# A minibinder against a STAS/SEC14 domain-containing protein

The surface we will look at is a short strand flanked by helices, near the C-terminal end of a STAS/SEC14 domain-containing protein from Maricaulis. A helical minibinder of 78 residues covered this patch, and each variant was built on the best design so far and compared with it. All structures and effects on binding were computed, not measured.

The target, possibly one domain of a larger protein: MAQAYSMEGFEIRIDGNVLEMRTEGMRTSEMATDPGRSFQSFLNNTDVRGILFDVRGAHYKFTDIEWDERARLLGRLCHHVPTAIISRPDQSAQIARIVEQIEIRGGMALACRSRRSARDWIDTLTETNPTG

The starting binder: MSEEEKIARAARLFRIVREEGSMNEGALIQIARKFGFRLTEEEWEEVGRRMRETLGGRPPSDEEFMRLFFRVLREVRR

Predicted structure:
Amino acid sequence: MAQAYSMEGFEIRIDGNVLEMRTEGMRTSEMATDPGRSFQSFLNNTDVRGILFDVRGAHYKFTDIEWDERARLLGRLCHHVPTAIISRPDQSAQIARIVEQIEIRGGMALACRSRRSARDWIDTLTETNPTG
Amino acid sequence: MSEEEKIARAARLFRIVREEGSMNEGALIQIARKFGFRLTEEEWEEVGRRMRETLGGRPPSDEEFMRLFFRVLREVRR
């Protein structure tokens, strides 16, 4: 099973059974097709306990309609495990839409500013015996 | 898991959500669901009412809030 996948502006890896996806640079809806397929493949072939998106380096060129479609897709794909999304303050409205789509499907999601917060949240939700 | 361990973990989750500015009603529902509480919409309304009545104007710590929350959840679930 693949532990990592990378292409320009996009990286997927598994770290402690958490699926981490990082995007950076200018991102159009068309550019999201192959990364989206790769993400789905990792989810289908890996038994993960959580999902972490790091979009702080990304500058999306999506229309409002494209954002709605992406939020609904991520809601369908990510509601089965805790999902944390690390973003910049100027991305808050778009990330809130994604969080909403996960939550209305019964999933757990967090919008946050750092990998530490993202991993602490996922780890606390999924660890059997957390330290102190 | 002991009751105190549940409260401590729930308080940690609550603190992270609060400090990230992501607090909403859904976050509390998710924490409750994680710890085995699945309530109807009517039951959630009753939980909200009891929480407001009990807390009044006193601001609780995250641990105090979660302790009350779990107590109310148990009462309403019955």

## The first two binder helices and the loop between them

We begin with I16Y/K34S. Ile16, on the binder's first helix, lay against target Asp120 and Trp121, while Lys34, on the second, touched target Leu125 and hydrogen-bonded to its backbone. This variant was predicted to be strongly destabilizing for binding. The binder could no longer be placed reliably. Tyrosine may have been too bulky, or serine too short, but the pair did not separate those possibilities.

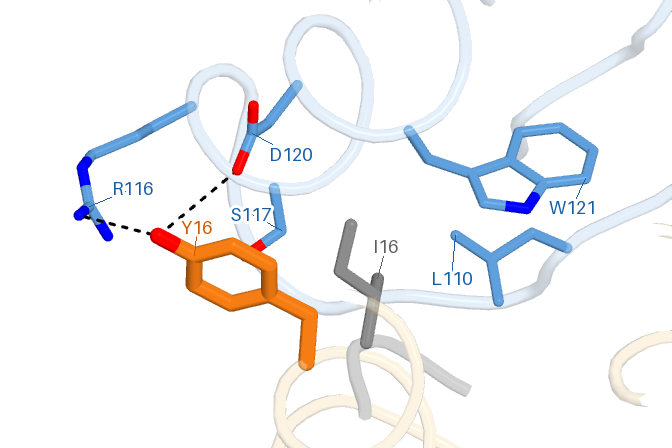
I16Y near target Asp120 and Trp121, with the old side chain in gray, the new one in orange and target residues in blue. In every panel, a dashed line is a polar contact in that particular model; the text counts only contacts that most of the models share.

Next came I16V/E20K, which trimmed the same isoleucine and reversed a charge. Binder Glu20 had rested on target Cys112 and Ser117, hydrogen-bonding to Ser117 and the Arg113 backbone. The model said these mutations greatly weakened the interface, and it offered no trustworthy arrangement. Lysine's side chain cannot accept hydrogen bonds as glutamate's does, a plausible cause, though valine may have contributed.

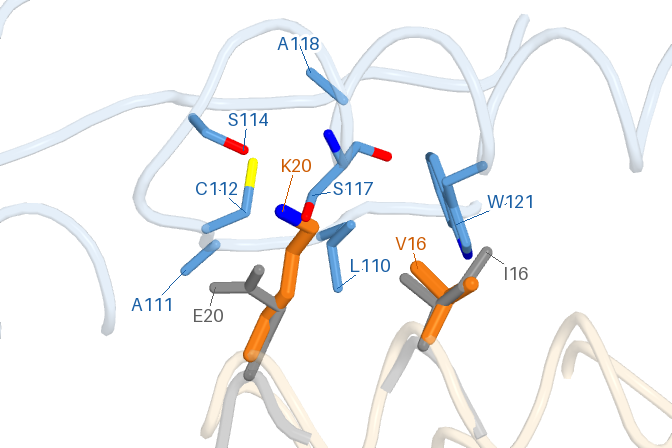
I16V/E20K, overlaid on the earlier design's pose, near target Cys112, Ser117 and Trp121.

S22K changed a binder loop serine that hydrogen-bonded to the backbone of target Ala111. Taken alone, it was expected to bind about as tightly as the starting design, and it was not kept. Lys22 leaned on target Leu110 and Ala111, close to the positive Arg113. Added packing perhaps balanced the lost bond and the repulsion.

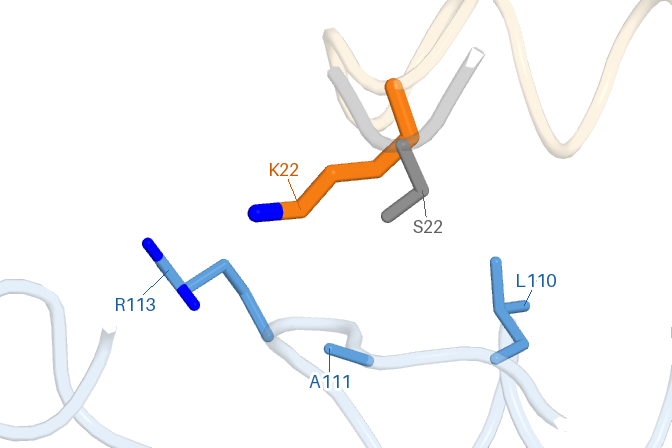
S22K beside target Leu110, Ala111 and Arg113.

Q30Y takes us to the second helix. Binder Gln30 touched target Glu103 and Met108, with hydrogen bonds to Glu103 and the Ala109 backbone. The prediction marked this mutation as sharply affinity-reducing. No dependable complex emerged, and I would infer that a rigid ring fitted poorly where a slender, flexible amide had reached the strand.

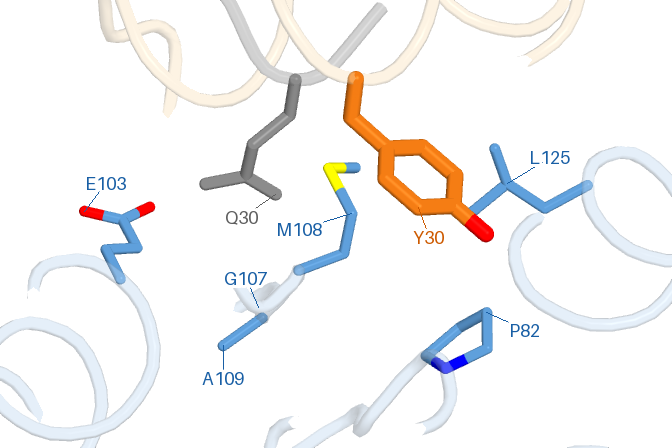
Q30Y among target Glu103, Met108 and Ala109.

In R12Y/I31A, binder Arg12 had lain against target Thr124, whereas Ile31 had no lasting contact with the target. Predicted recognition was far poorer than in the starting design, and the binder's position became uncertain. Tyrosine might have suited the Thr124 surface badly, or alanine might have removed support within the binder.

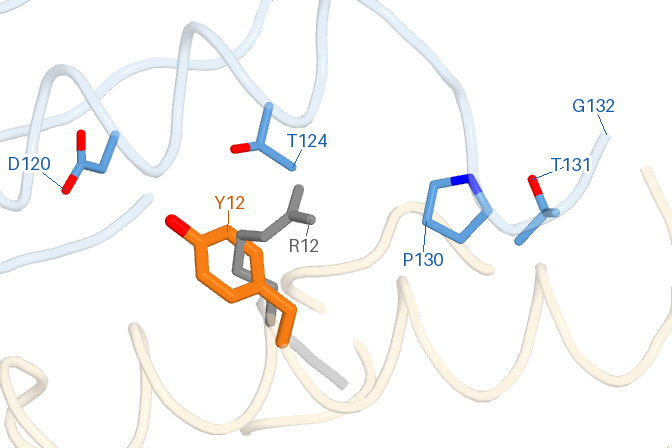
R12Y near target Asp120, Thr124 and Pro130.

R9A/Q30F replaced Gln30 again, along with binder Arg9, which hydrogen-bonded to the backbones of target Thr124 and Glu127 and touched Glu127 and Pro130. The computed verdict was greatly reduced binding, without a credible docking. Neither new side chain could form hydrogen bonds. The result echoed the earlier ring at position 30, although losing arginine could also have mattered.

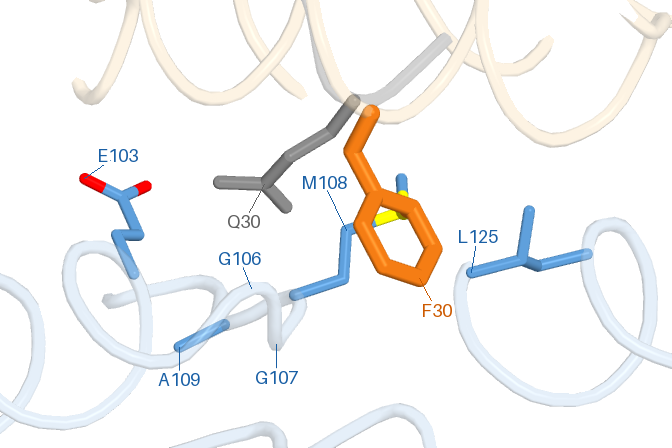
Q30F near target Glu103, Met108 and Ala109.

I16T/K34Y revisited the binder residues that covered target Asp120, Trp121 and Leu125. This variant was computed to be destabilizing for binding. With no reliable geometry to inspect, we can only suppose that threonine gave Trp121 less hydrophobic cover, or that tyrosine could not reproduce lysine's backbone bond.

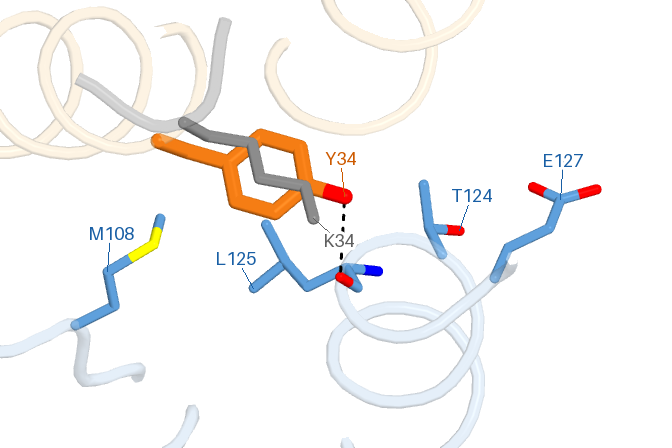
K34Y near target Met108, Leu125 and Glu127.

S22F/I31Q exchanged the binder serine bonded to target Ala111 and the isoleucine that had no steady partner. The model said the interface weakened, and it left the binding mode unresolved. Since lysine had been tolerated at position 22, the lost serine bond seemed an insufficient explanation. The ring's bulk or a polar residue at 31 might have been responsible.

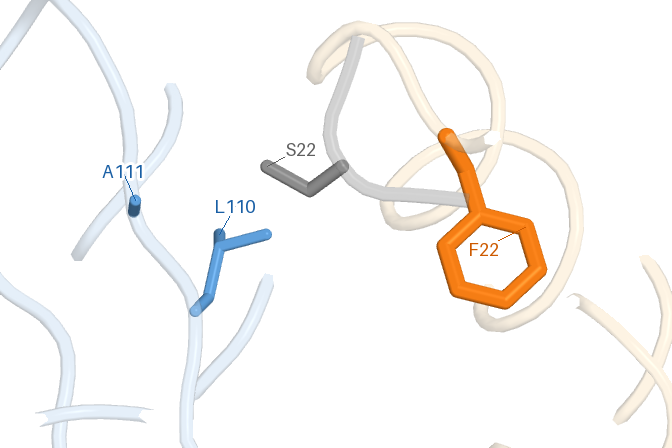
S22F, superimposed on the earlier design's pose, beside target Leu110 and Ala111.

## Around target Glu103 and Trp121

Still on the starting design, R9K/G26R altered the arginine that held the backbone of target Thr124 and Glu127, and binder Gly26, which made no persistent contact. Taken together, the mutations were predicted to give tighter binding, and this became the best design so far. Lys9 touched Thr124 and kept the Glu127 backbone bond, while Arg26 formed a salt bridge with target Glu103. That charge pair was a likely contributor, though neither mutation was tested alone.

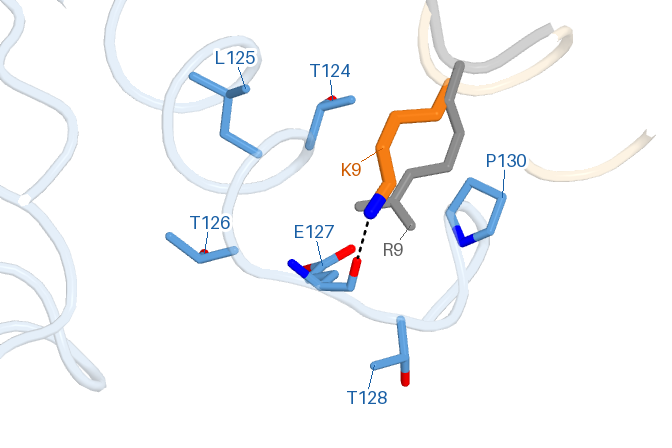
R9K near target Thr124, Glu127 and Pro130.

A27K/L68V changed Ala27 on the binder's second helix and Leu68 on its fourth, neither in regular contact with the target. The pair was modelled as affinity-enhancing and was carried forward. Lys27 made a salt bridge with target Glu103 and a hydrogen bond to the Ala109 backbone, which binder Gln30 released. Binder Lys9 and Ser22 gained backbone bonds to target Thr124 and Ala111, respectively, and Lys34 left target Met108. Val68 made no steady contact, so lysine offered the more visible explanation, without proof.

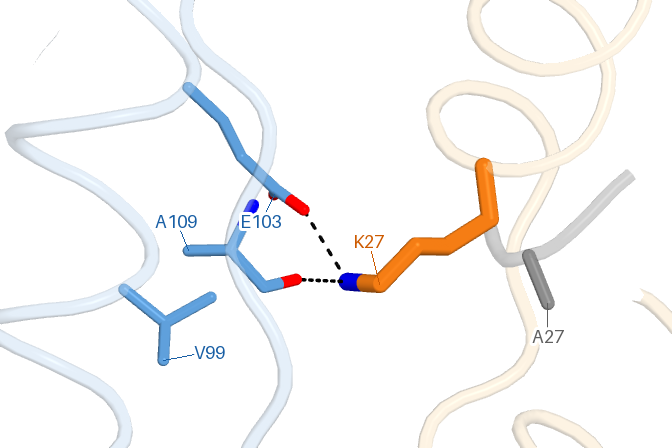
A27K beside target Val99, Glu103 and Ala109.

V17A shortened a first-helix valine that only grazed target Leu110 and Trp121. Predicted recognition improved over the best design so far, and the mutation was kept. Alanine grazed the same residues, but binder Leu13 and Lys27 now reached Trp121, and binder Met1 reached target Thr128. Hydrogen bonds from binder Lys9, Gln30 and Lys34 to target Thr124, Glu103 and Leu125, respectively, were lost. The smaller side chain probably let its neighbors settle around the tryptophan.

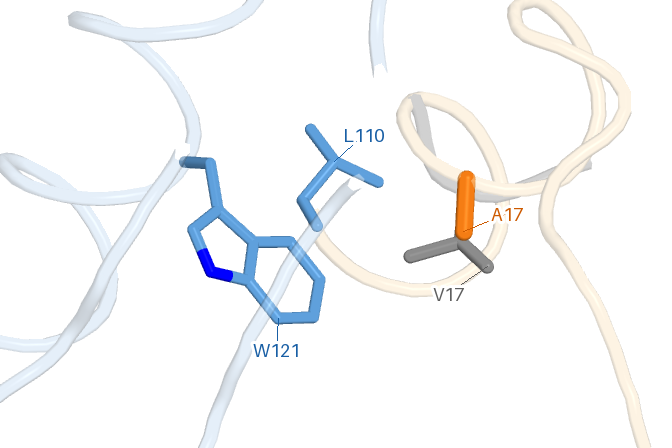
V17A facing target Leu110 and Trp121.

## The target loop at Arg113

M1V/E20L replaced binder Met1, on target Thr128, and Glu20, which was bonded to target Arg113 and Ser117. The computed verdict was severely reduced binding, and no convincing complex formed. Leucine has roughly glutamate's size but none of its side-chain hydrogen bonding, which could explain the loss, although valine's share was unknown.

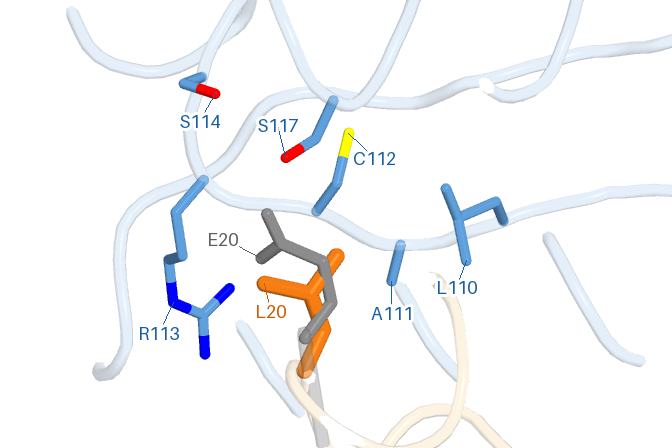
E20L near target Cys112, Arg113 and Ser117.

L13R/E20K changed that glutamate together with binder Leu13, which nestled among target Trp121, Thr124 and Leu125. This variant was predicted to be heavily destabilizing for binding, with no settled placement. Either mutation could have sufficed, since one brought charge to a hydrophobic patch and the other removed a hydrogen-bond acceptor.

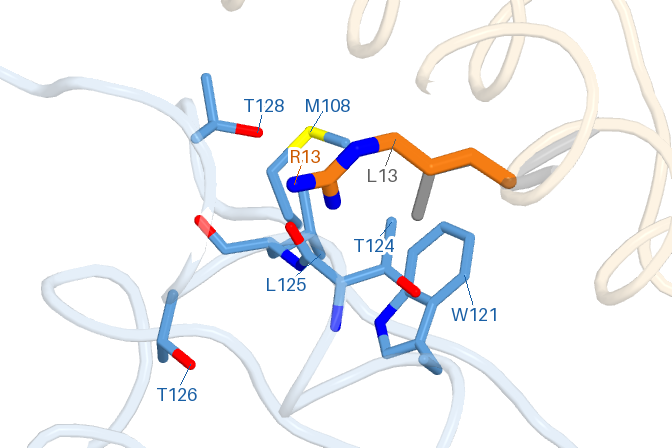
L13R, laid onto the earlier design's pose, near target Trp121, Thr124 and Leu125.

E20W changed only the glutamate beside target Cys112, Arg113 and Ser117. Taken alone, it was expected to bind far less tightly than the best design so far. Tryptophan lay against those same residues and even hydrogen-bonded to Ser117, but the bond to the Arg113 backbone was gone. This suggested that packing could not replace the carboxylate, consistent with the leucine and lysine variants.

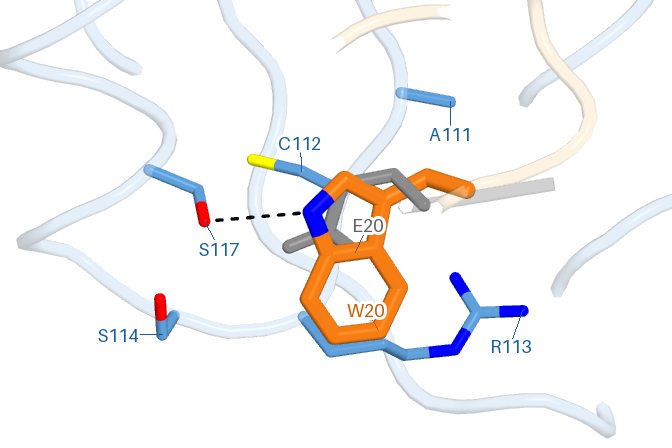
E20W beside target Cys112, Arg113 and Ser117.

## The binder's N-terminus and second helix

M1H/K27A replaced the methionine on target Thr128 and the lysine that engaged target Glu103, Ala109 and Trp121. The prediction labelled the pair strongly affinity-reducing. Neither new residue held on to the target. Binder Gln30 recovered its original hydrogen bonds and Lys34 met target Met108, while Lys34 and binder Phe35 left Thr128. Glutamine apparently could not compensate for Lys27, though the methionine's loss may have added to the cost.

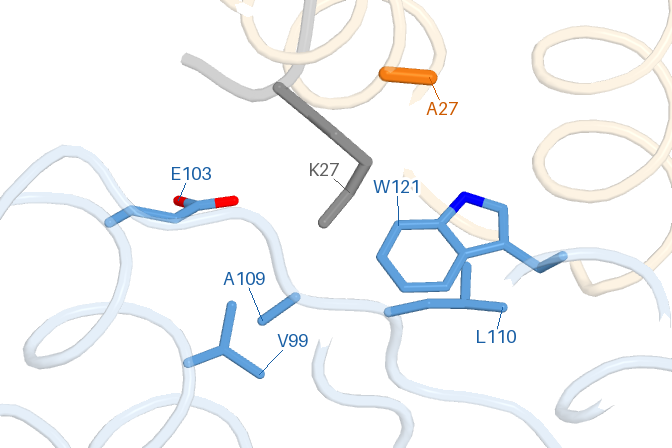
K27A near target Glu103, Ala109 and Trp121.

M1Q/Q30R changed Met1 again, along with binder Gln30, which in the best design so far touched target Gly106 and Met108 and bonded to the Glu103 backbone. Modelled recognition was poorer. Gln1 found no stable partner, and Arg30 retained the packing without the bond or any salt bridge. A long cation may have been unwelcome beside binder Arg26 and Lys27, but the two mutations were not separated.

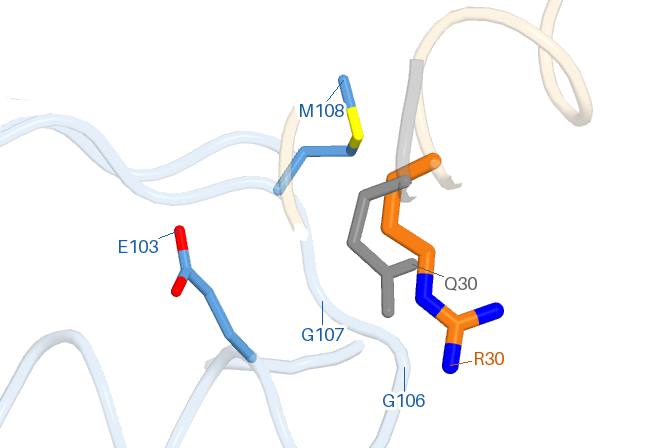
Q30R near target Glu103, Gly106 and Met108.

Q30S/K34N shortened that same glutamine and binder Lys34, which then rested on target Leu125 and Thr128. The computed verdict was improved binding, and both mutations were kept. Ser30 only brushed target Glu103, Gly107 and Met108, and Asn34 sat against Met108. Binder Glu20 gained packing on target Arg113, and Arg26 on target Glu100, while Met1 and Phe35 left Thr128. The shorter side chains may together have let the binder shift toward its polar anchors.

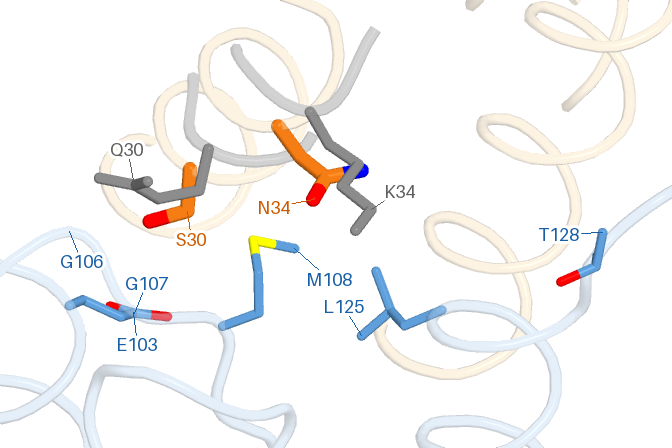
Q30S/K34N near target Glu103, Met108, Leu125 and Thr128.

## The interface as a whole

That variant was the best overall. It carried R9K/V17A/G26R/A27K/Q30S/K34N/L68V and was predicted to bind far better than the start, with a confidently modelled interface.

Its sequence: MSEEEKIAKAARLFRIAREEGSMNERKLISIARNFGFRLTEEEWEEVGRRMRETLGGRPPSDEEFMRVFFRVLREVRR

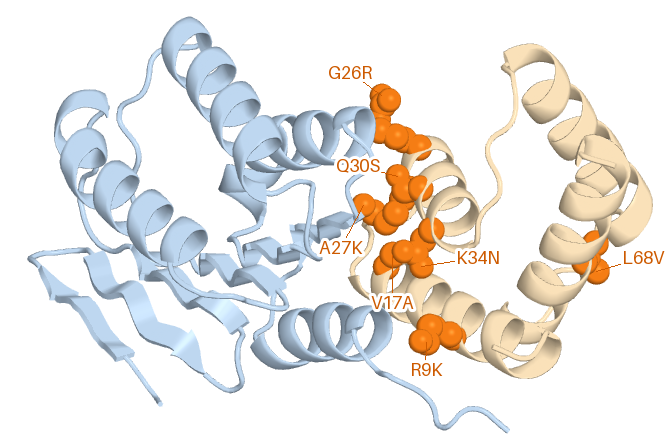
The final complex, with the target pale blue, the binder pale orange and side chains that differ from the start as orange spheres.

So what did this target want? The predictions favored glutamate at binder position 20, bonded to target Ser117 and the Arg113 backbone, and positive side chains at 26 and 27, paired with target Glu103. They favored aliphatic residues at 13 and 16 over target Trp121, with a small alanine at 17. Around this core, binder Arg12 touched target Thr124 and paired with Glu127, and Ser22 bonded to the target's Ala111 backbone, although lysine was tolerated there. Short polar residues at 30 and 34 were favored as a pair.

The predictions argued most directly against tryptophan at 20 and tyrosine at 30. With less certainty, because those mutations came in pairs, they also discouraged other replacements of Glu20, other bulky residues at 30, a charge at 13, substituting Ile16 and giving up Lys27.